Side-chain swaps in a minibinder against an enoyl-CoA hydratase/isomerase family protein

The target, an enoyl-CoA hydratase/isomerase family protein from Bacillaceae: MKLTTGFANGIFHVQLNRPEQKNAVDFDVIRELSEALYEAESNQNIHTFFLTGHPGAFCSGGDVQAFHSLRTKEEALTMLRPMNDNLIRLRKLPCVTACFIDGPAVGGGAELAAACDRIYISSKGKAGFIQGKLALSTGWGGAACLKEKVGAKHAFHMLATASVYGSDRLLETGYADAKAENIEEVLADLLPVTVPGEALKSYREPLDASLFYKEMAFEADRCAALWESDEHHKQVELFLNRK

The starting design, a helical minibinder of 94 residues: MSLFEMTAKETGDDQFRRLQEKLEELMEEYGVTFTDEEENEFYQEFFKRFVKRRKKQKKRKKKGKKPKSEDELFEEDLEDIEEILRKFKRKRRR

Here is the predicted structure of the unmutated complex.
Amino acid sequence: MKLTTGFANGIFHVQLNRPEQKNAVDFDVIRELSEALYEAESNQNIHTFFLTGHPGAFCSGGDVQAFHSLRTKEEALTMLRPMNDNLIRLRKLPCVTACFIDGPAVGGGAELAAACDRIYISSKGKAGFIQGKLALSTGWGGAACLKEKVGAKHAFHMLATASVYGSDRLLETGYADAKAENIEEVLADLLPVTVPGEALKSYREPLDASLFYKEMAFEADRCAALWESDEHHKQVELFLNRK
Amino acid sequence: MSLFEMTAKETGDDQFRRLQEKLEELMEEYGVTFTDEEENEFYQEFFKRFVKRRKKQKKRKKKGKKPKSEDELFEEDLEDIEEILRKFKRKRRR
Repeated sequence: MKLTTGFANGIFHVQLNRPEQKNAVDFDVIRELSEALYEAESNQNIHTFFLTGHPGAFCSGGDVQAFHSLRTKEEALTMLRPMNDNLIRLRKLPCVTACFIDGPAVGGGAELAAACDRIYISSKGKAGFIQGKLALSTGWGGAACLKEKVGAKHAFHMLATASVYGSDRLLETGYADAKAENIEEVLADLLPVTVPGEALKSYREPLDASLFYKEMAFEADRCAALWESDEHHKQVELFLNRK
Repeated sequence: MSLFEMTAKETGDDQFRRLQEKLEELMEEYGVTFTDEEENEFYQEFFKRFVKRRKKQKKRKKKGKKPKSEDELFEEDLEDIEEILRKFKRKRRR
């Protein structure tokens, strides 16, 4: 299993489990995350969806080894659309969503974290929207989520510079919500959640929900157009030849 | 699955499995069965103490003091479980 799950005391713990690939997302992770979301959508006993990565990283983004053969817009959408749908579903869960960044969260990994309601981060945590280094924009819906968390000006700066930030800076911008040095500290803070899921959904609904989710969905289409560009293919070749 | 068992699985720390076993023994001994709210209160209080103890341990190491052994920390965690359970038993006698 490239994604493991556990459930106790209303907490549905979902962990990315590809430590040798720094918890990179491939087609199996996309499918397994969709299955975990289905459980959280249908199980009213879940009050918190809690996302972590196997120690060493939170999530390094899309698995370039798995995805480098996708060249056209249509091919890229076979990956981008399902994961974009996962982030939209995560945003719509009838429970609190939280993640713990205890290592790198980069590219699509930073997008995945941004889709959670609360981001806990350790002193080892770092995050960055580095998609521009591969001549891409965000493909999973993370720019809309980032803008919501840090405001449009901070979001554009973070996206445009494609920089990786440490925990202090991420807390300062509002990308990360709380400091925690280990999972036990996060668990202590996650309990108790007593607000019913329907009330949580009401609080989460943006004033213009149709526009927000359309923006998330459109990110996949924009990224797919860039995915087929010569510049993106050149950057992928450079990345793969480093190894 | 209990929260201790989930924590043991996710951290790889066998301590939490041992804590679960002891909790079950003490609950039987004291005749305590948790409501869902009481169970959440128990875990919230226990993890607050657990975290505080580990932070104190890190401060001792930074000051060059000898840290407590894993066995010593475990025994203190067990004492916390027992103390918290006694509070629940006293509440019910009212």

The site on the target has two parts. One consists of strands carrying Phe7, Ala8, Ile11 and His13, with Asn9 in a loop. The other is a helical stretch where nonpolar Ile183, Leu187, Ala188 and Leu191 lie beside acidic Glu184 and Glu185. The binder's first helix spans both parts, its second reaches target Glu184, and its third meets target Asn9 and both glutamates. All structures and outcomes here are computed, and none rests on a measurement.

1. The first variant combines E10I, F16Y and F47L, one in each of the binder's first three helices. In the starting design, Glu10 lies against target His13, and both phenylalanines against target Glu184. For this variant, the predicted affinity improves, and all three swaps are kept. Ile10 adds target Ile183 to its contacts, Tyr16 hydrogen-bonds to Glu184, and Leu47 also reaches target Ala188. Wider nonpolar contact and a hydroxyl partner for the carboxylate probably help, though their shares cannot be separated.

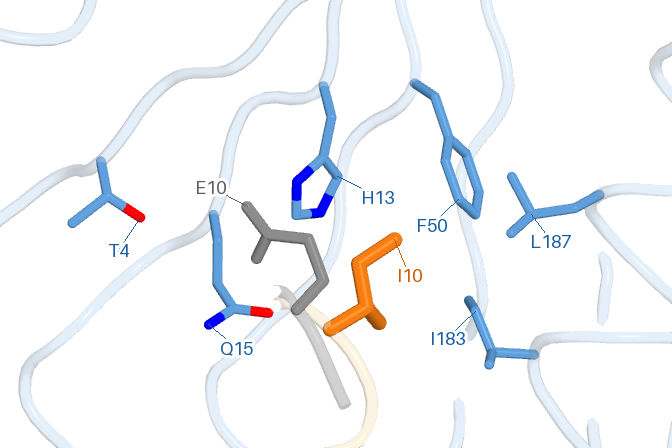
E10I near target His13, Ile183 and Leu187, with the old side chain gray, the new one orange and target residues blue. Only one of the repeated predictions is pictured each time, with dashes for its possible hydrogen bonds; the discussion ignores those that don't recur across predictions.

2. Next come I10V, Y16L and N40A. Ile10 touches target His13 and Ile183, Tyr16 bonds to target Glu184, and third-helix Asn40 grazes target Asn9 and Leu191. The takeaway is that predicted binding deteriorates sharply, and the swaps are dropped. No reliable bound arrangement emerges. Valine's shorter reach and leucine's lack of a hydroxyl are plausible causes.

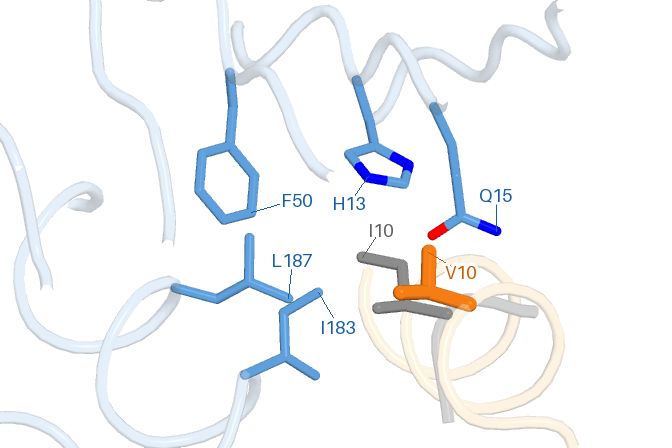
I10V beside target His13, Ile183 and Leu187.

3. L3H and M6S alter the first helix, and E39N the third. Leu3 contacts target Ala8, Asn9 and Leu191; Met6 covers target Phe7, Ala8, Ile11 and His13; Glu39 hydrogen-bonds to Asn9. With these swaps in place, predicted binding falls steeply, and none is kept. The binder cannot be placed with confidence, perhaps because polar side chains cover this largely nonpolar patch poorly.

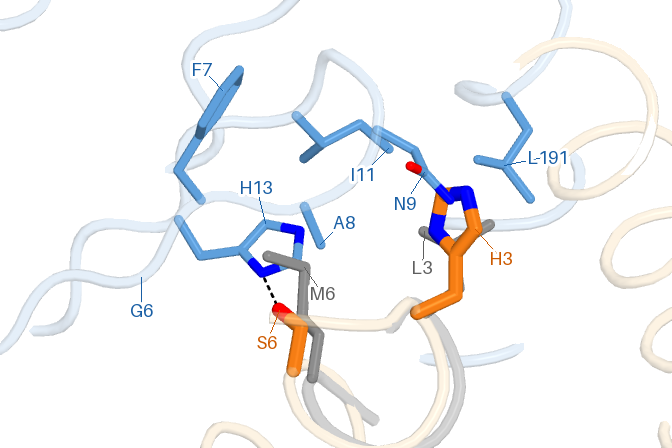
L3H and M6S with target Phe7, Ala8, Ile11, His13 and Leu191.

4. This variant carries L3S, L47F and K55Y. Leu3 bridges the two parts of the site, Leu47 meets target Glu184 and Ala188, and third-helix Lys55 forms a salt bridge with target Glu185. Computationally, it binds far less favorably than the best design so far and is discarded. Its position on the target is uncertain. Serine offers little nonpolar surface and tyrosine has no positive charge, so either may contribute, as may the bulkier Phe47.

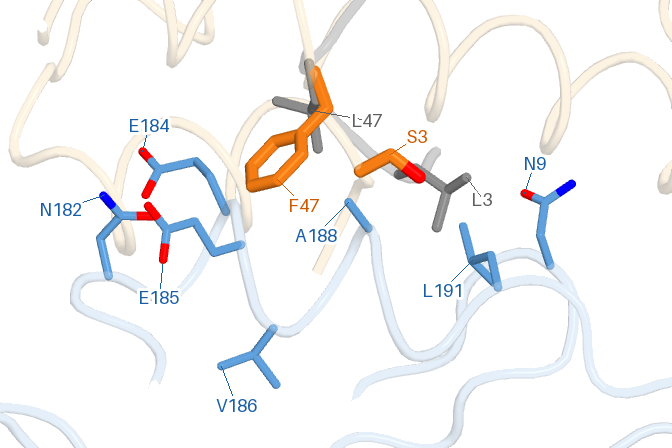
L47F and L3S, overlaid on the earlier design's pose, near target Asn9, Glu184, Ala188 and Leu191.

5. S2F changes a loop residue that brushes target Ala8, and K9N a first-helix lysine that hydrogen-bonds to the backbone of target Thr5. The binder bearing both is predicted to underperform the best design so far and is set aside. Neither new residue keeps a steady contact. Asparagine is probably too short to reach the target backbone.

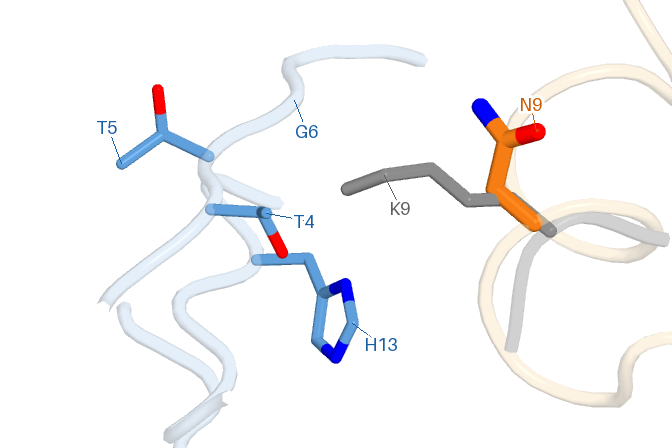
K9N with target Thr4, Thr5, Gly6 and His13.

6. D71E lengthens an acidic residue in the fourth helix that has no lasting contact with the target. The swap seems inconsequential for predicted binding and is not retained. Glu71 also stays clear of the target, so it presumably just preserves a charge away from the interface.

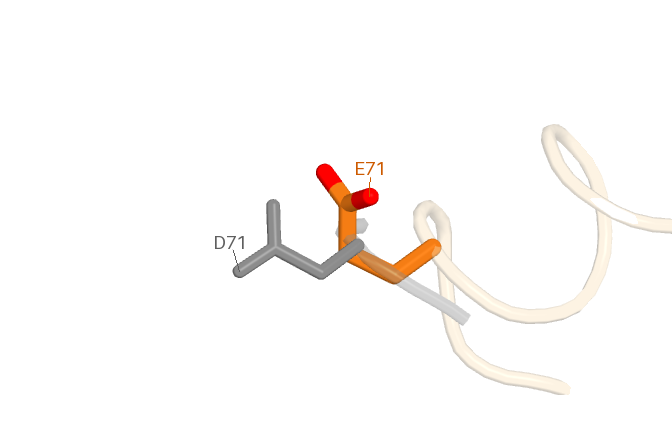
D71E, with no target residue near enough to draw.

7. R54M in the third helix accompanies L73E in the fourth. Neither original residue touches the target steadily. For this variant, the computed affinity improves, and both swaps are carried forward. Met54 rests against target Asn182 and Glu73 remains out of contact, while binder Glu39 loses its hydrogen bond to target Asn9. Methionine may usefully extend the interface, but its effect is not isolated.

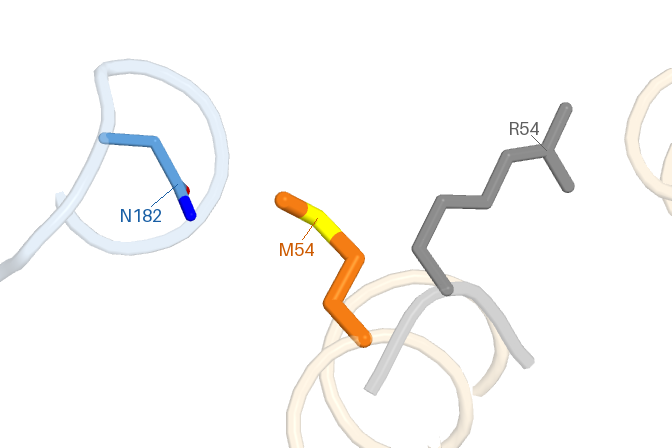
R54M beside target Asn182.

8. E39K and L47F both lie in the third helix. Glu39 now only skims target Asn9, while Leu47 sits against target Glu184, Leu187 and Ala188. The takeaway here is that modelled binding deteriorates, so Glu39 and Leu47 stay. The new residues have the same partners as the old, leaving the decline unexplained by contacts. A poorer fit of the rigid ring would agree with variants 1 and 4, although the charge reversal could also matter.

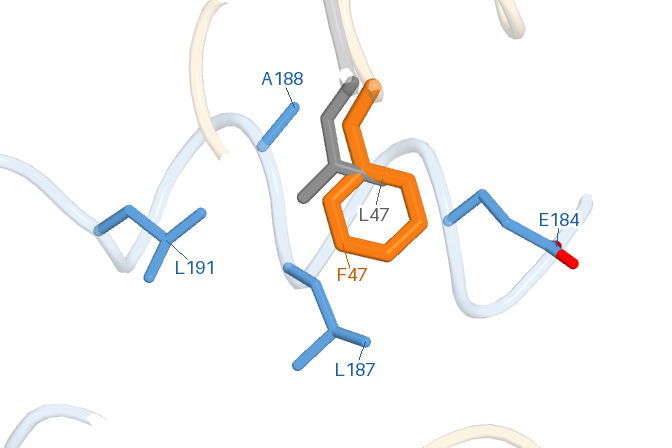
L47F among target Glu184, Leu187, Ala188 and Leu191.

9. T7M alone replaces a first-helix threonine lying against target Leu187. With T7M in place, predicted binding rises, and the swap is kept. Met7 has the same partner, and its longer, nonpolar side chain probably suits leucine better. Nearby contacts shift too: binder Met54 gains target Glu184, while binder Leu3, Thr11 and Leu47 ease away from target Asn9, Ile183 and Glu184, respectively.

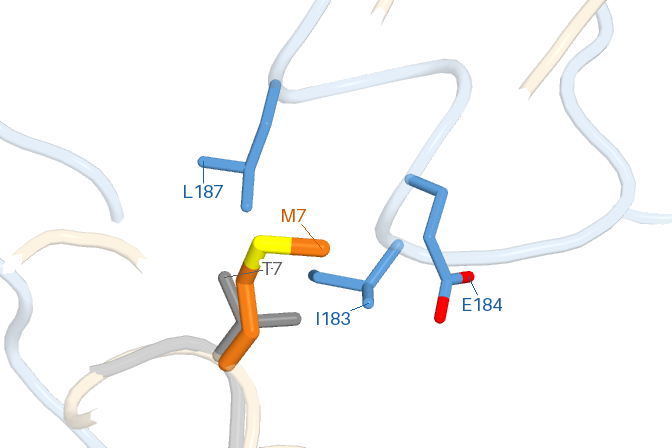
T7M with target Ile183, Glu184 and Leu187.

10. E39A, N40Y and M54N run along the third helix. Glu39 grazes target Asn9, Asn40 grazes target Asn9 and Leu191, and Met54 lies against target Glu184. Computationally, this variant binds much less favorably than the best design so far, which stands. No dependable complex is obtained. Crowding by tyrosine or the loss of methionine's packing could be responsible.

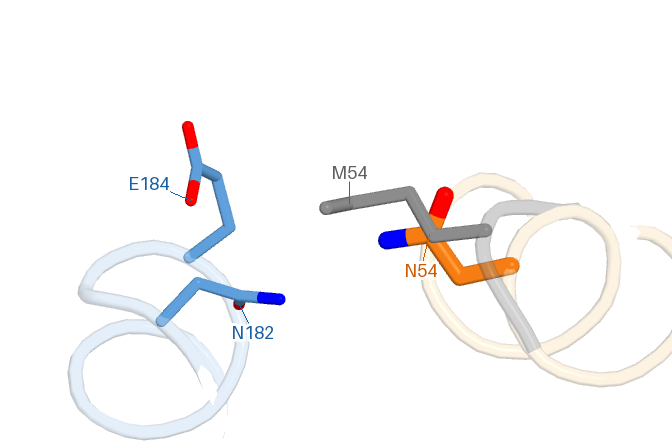
M54N, overlaid on the earlier design's pose, near target Asn182 and Glu184.

11. L3A, N40L and Q44L surround target Leu191. Leu3 rests on it, Asn40 touches it lightly, and third-helix Gln44 contacts both it and target Pro192. The binder bearing these swaps is predicted to underperform the best design so far by a wide margin and is dropped. Both new leucines meet Leu191, but Ala3 only brushes target Ala8 and Asn9. Binder Val51 and Met54 also lose target Glu184, although contacts form elsewhere. Added packing apparently cannot replace Leu3, a reading consistent with variants 3 and 4.

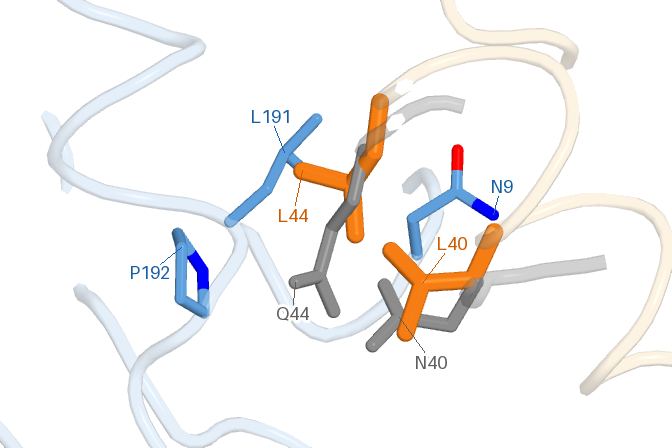
Q44L and N40L with target Asn9, Leu191 and Pro192.

12. The next swaps are T11V, E39L and F50L. First-helix Thr11 skims target Ile183 and Glu184, Glu39 skims target Asn9, and the binder's third-helix Phe50 lies against Glu184. Together they seem strongly unfavorable to predicted binding and are not adopted. With no trustworthy bound structure, contacts cannot identify the cause.

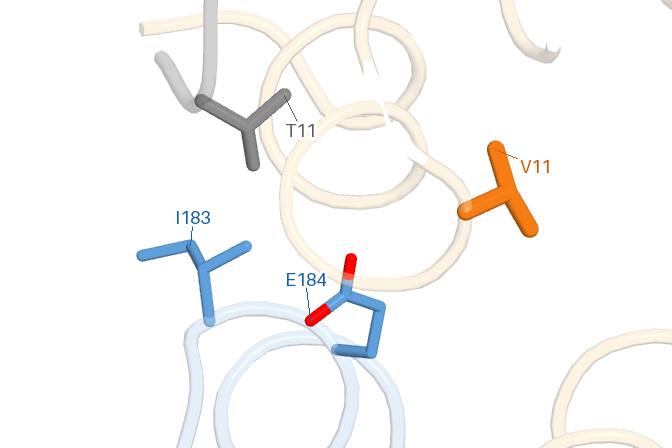
T11V, overlaid on the earlier design's pose, near target Ile183 and Glu184.

13. Q44I replaces the glutamine lying against target Leu191 and Pro192. For the Q44I variant, the predicted affinity holds steady, and Gln44 stays. Isoleucine touches the same residues, suggesting that this position supplies packing surface and has no special need for an amide.

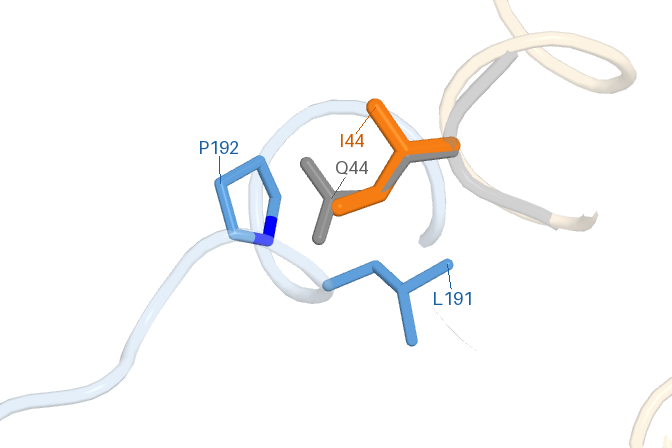
Q44I beside target Leu191 and Pro192.

14. I10V joins two third-helix swaps, Y43A and V51L. Ile10 contacts target His13 and Ile183, Tyr43 covers target Asn9, and Val51 meets target Glu184 and Glu185. The takeaway is a large deterioration in computed binding, and nothing is kept. The binder finds no well-defined placement. Trimming Ile10 and Tyr43 probably removes useful surface, though leucine's shape at position 51 may also count.

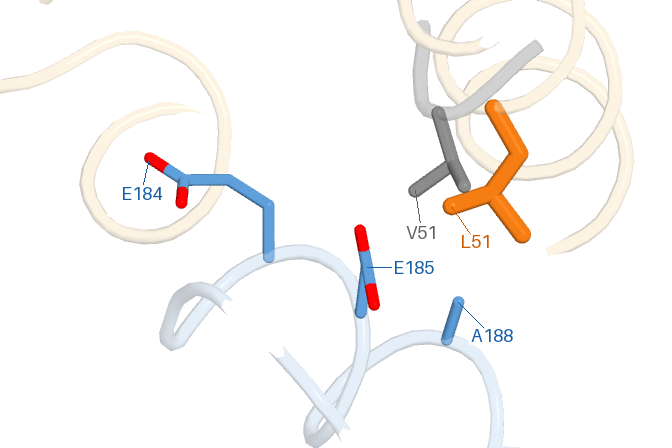
V51L, overlaid on the earlier design's pose, near target Glu184, Glu185 and Ala188.

15. I10L, Y16Q and E39V change the isoleucine against target His13 and Ile183, the tyrosine bonded to target Glu184, and the glutamate near target Asn9. With these in place, expected binding falls sharply, and the variant is discarded. The model settles on no reliable complex. As in variant 2, positions 10 and 16 change together, suggesting that isoleucine's shape, tyrosine's ring and hydroxyl, or both are important.

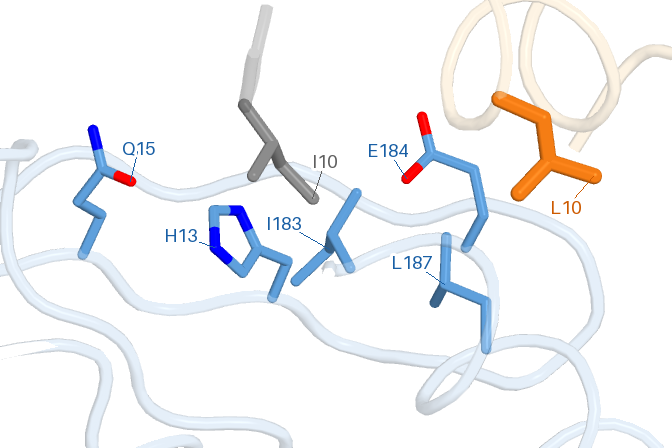
I10L, overlaid on the earlier design's pose, near target His13, Ile183 and Leu187.

16. Q44I is now paired with V51I. Gln44 contacts target Leu191 and Pro192, and Val51 target Glu184 and Glu185. Computationally, this variant binds comparably to the best design so far and does not replace it. Both isoleucines keep those partners. Gains elsewhere, including a hydrogen bond from binder Asn40 to target Asn9, may be offset by binder Met54 leaving Glu184.

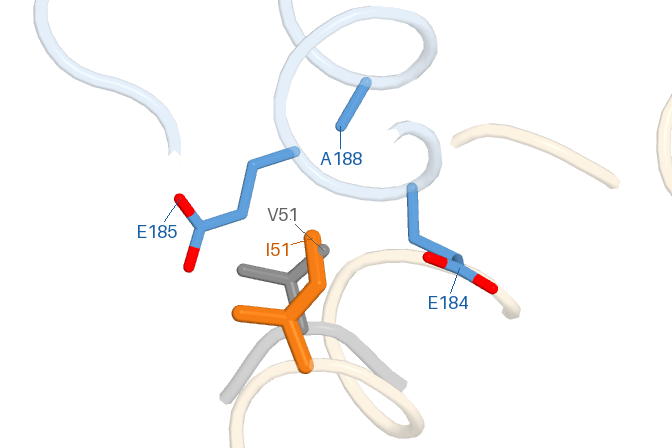
V51I with target Glu184, Glu185 and Ala188.

17. This variant combines F50L, V51I and P67V. Binder Phe50 and Val51 both rest on target Glu184, Val51 also meets target Glu185, and Pro67 lies in a binder loop without steady target contact. The binder bearing them is predicted to outperform the best design so far and takes its place. Ile51 keeps both glutamates, Leu50 only grazes Glu184, Val67 stays out of contact, and binder Met1 gains target Gly6. These contacts do not readily explain the gain, since variant 16 also has Ile51 and the Met1 contact. F50L or P67V may act through the binder's own fold.

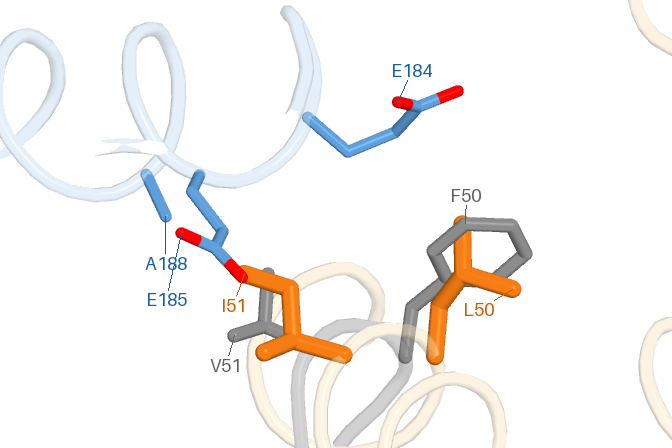
V51I and F50L with target Glu184, Glu185 and Ala188.

18. E28R, E39D and Q44I follow. Second-helix Glu28 has no steady target partner, Glu39 brushes target Asn9, and Gln44 meets target Leu191 and Pro192. The set seems inconsequential for modelled binding and is not kept. Arg28 stays off the interface, Ile44 retains glutamine's partners, and binder Asp39 and Asn40 hydrogen-bond to Asn9. Such bonds may gain little because they replace bonds to water.

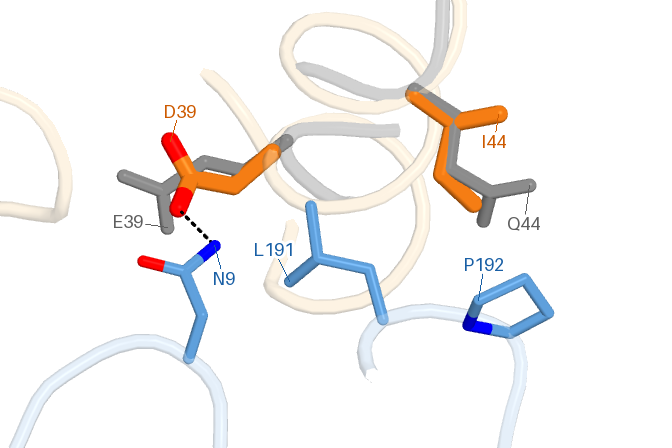
Q44I and E39D with target Asn9, Leu191 and Pro192.

The best design overall is variant 17, which carries T7M, E10I, F16Y, F47L, F50L, V51I, R54M, P67V and L73E. It is predicted to bind far better than the starting design, with a confidently modelled interface.

Its sequence: MSLFEMMAKITGDDQYRRLQEKLEELMEEYGVTFTDEEENEFYQEFLKRLIKRMKKQKKRKKKGKKVKSEDEEFEEDLEDIEEILRKFKRKRRR

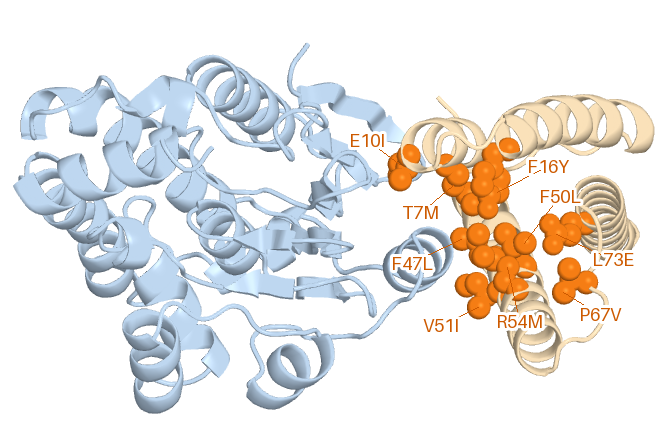
The whole final complex, with the target pale blue, the binder pale orange and side chains that differ from the start as orange spheres.

Against this target, the predictions favor sizeable nonpolar side chains along the binder's first helix: Leu3 on target Leu191, Met6 over target Phe7, Ala8 and His13, Met7 on target Leu187, and Ile10 against target His13 and Ile183. Only the benefit of Met7 is shown by a single swap. On the third helix, the favored design places Leu47 on target Leu187 and Ala188, Ile51 and Met54 alongside the target's acidic patch, and Tyr43 on target Asn9. Position 44 accepts glutamine or isoleucine. The favored polar contacts come from side chains with reach: Tyr16 to target Glu184, and Lys9 to target Thr4 and the Thr5 backbone.

The predictions disfavor combinations that put small or polar residues at binder positions 3 and 6, shorten Lys9, replace Ile10 or Tyr16, or restore phenylalanine at position 47. Extra hydrogen bonds to target Asn9 bring no clear predicted gain.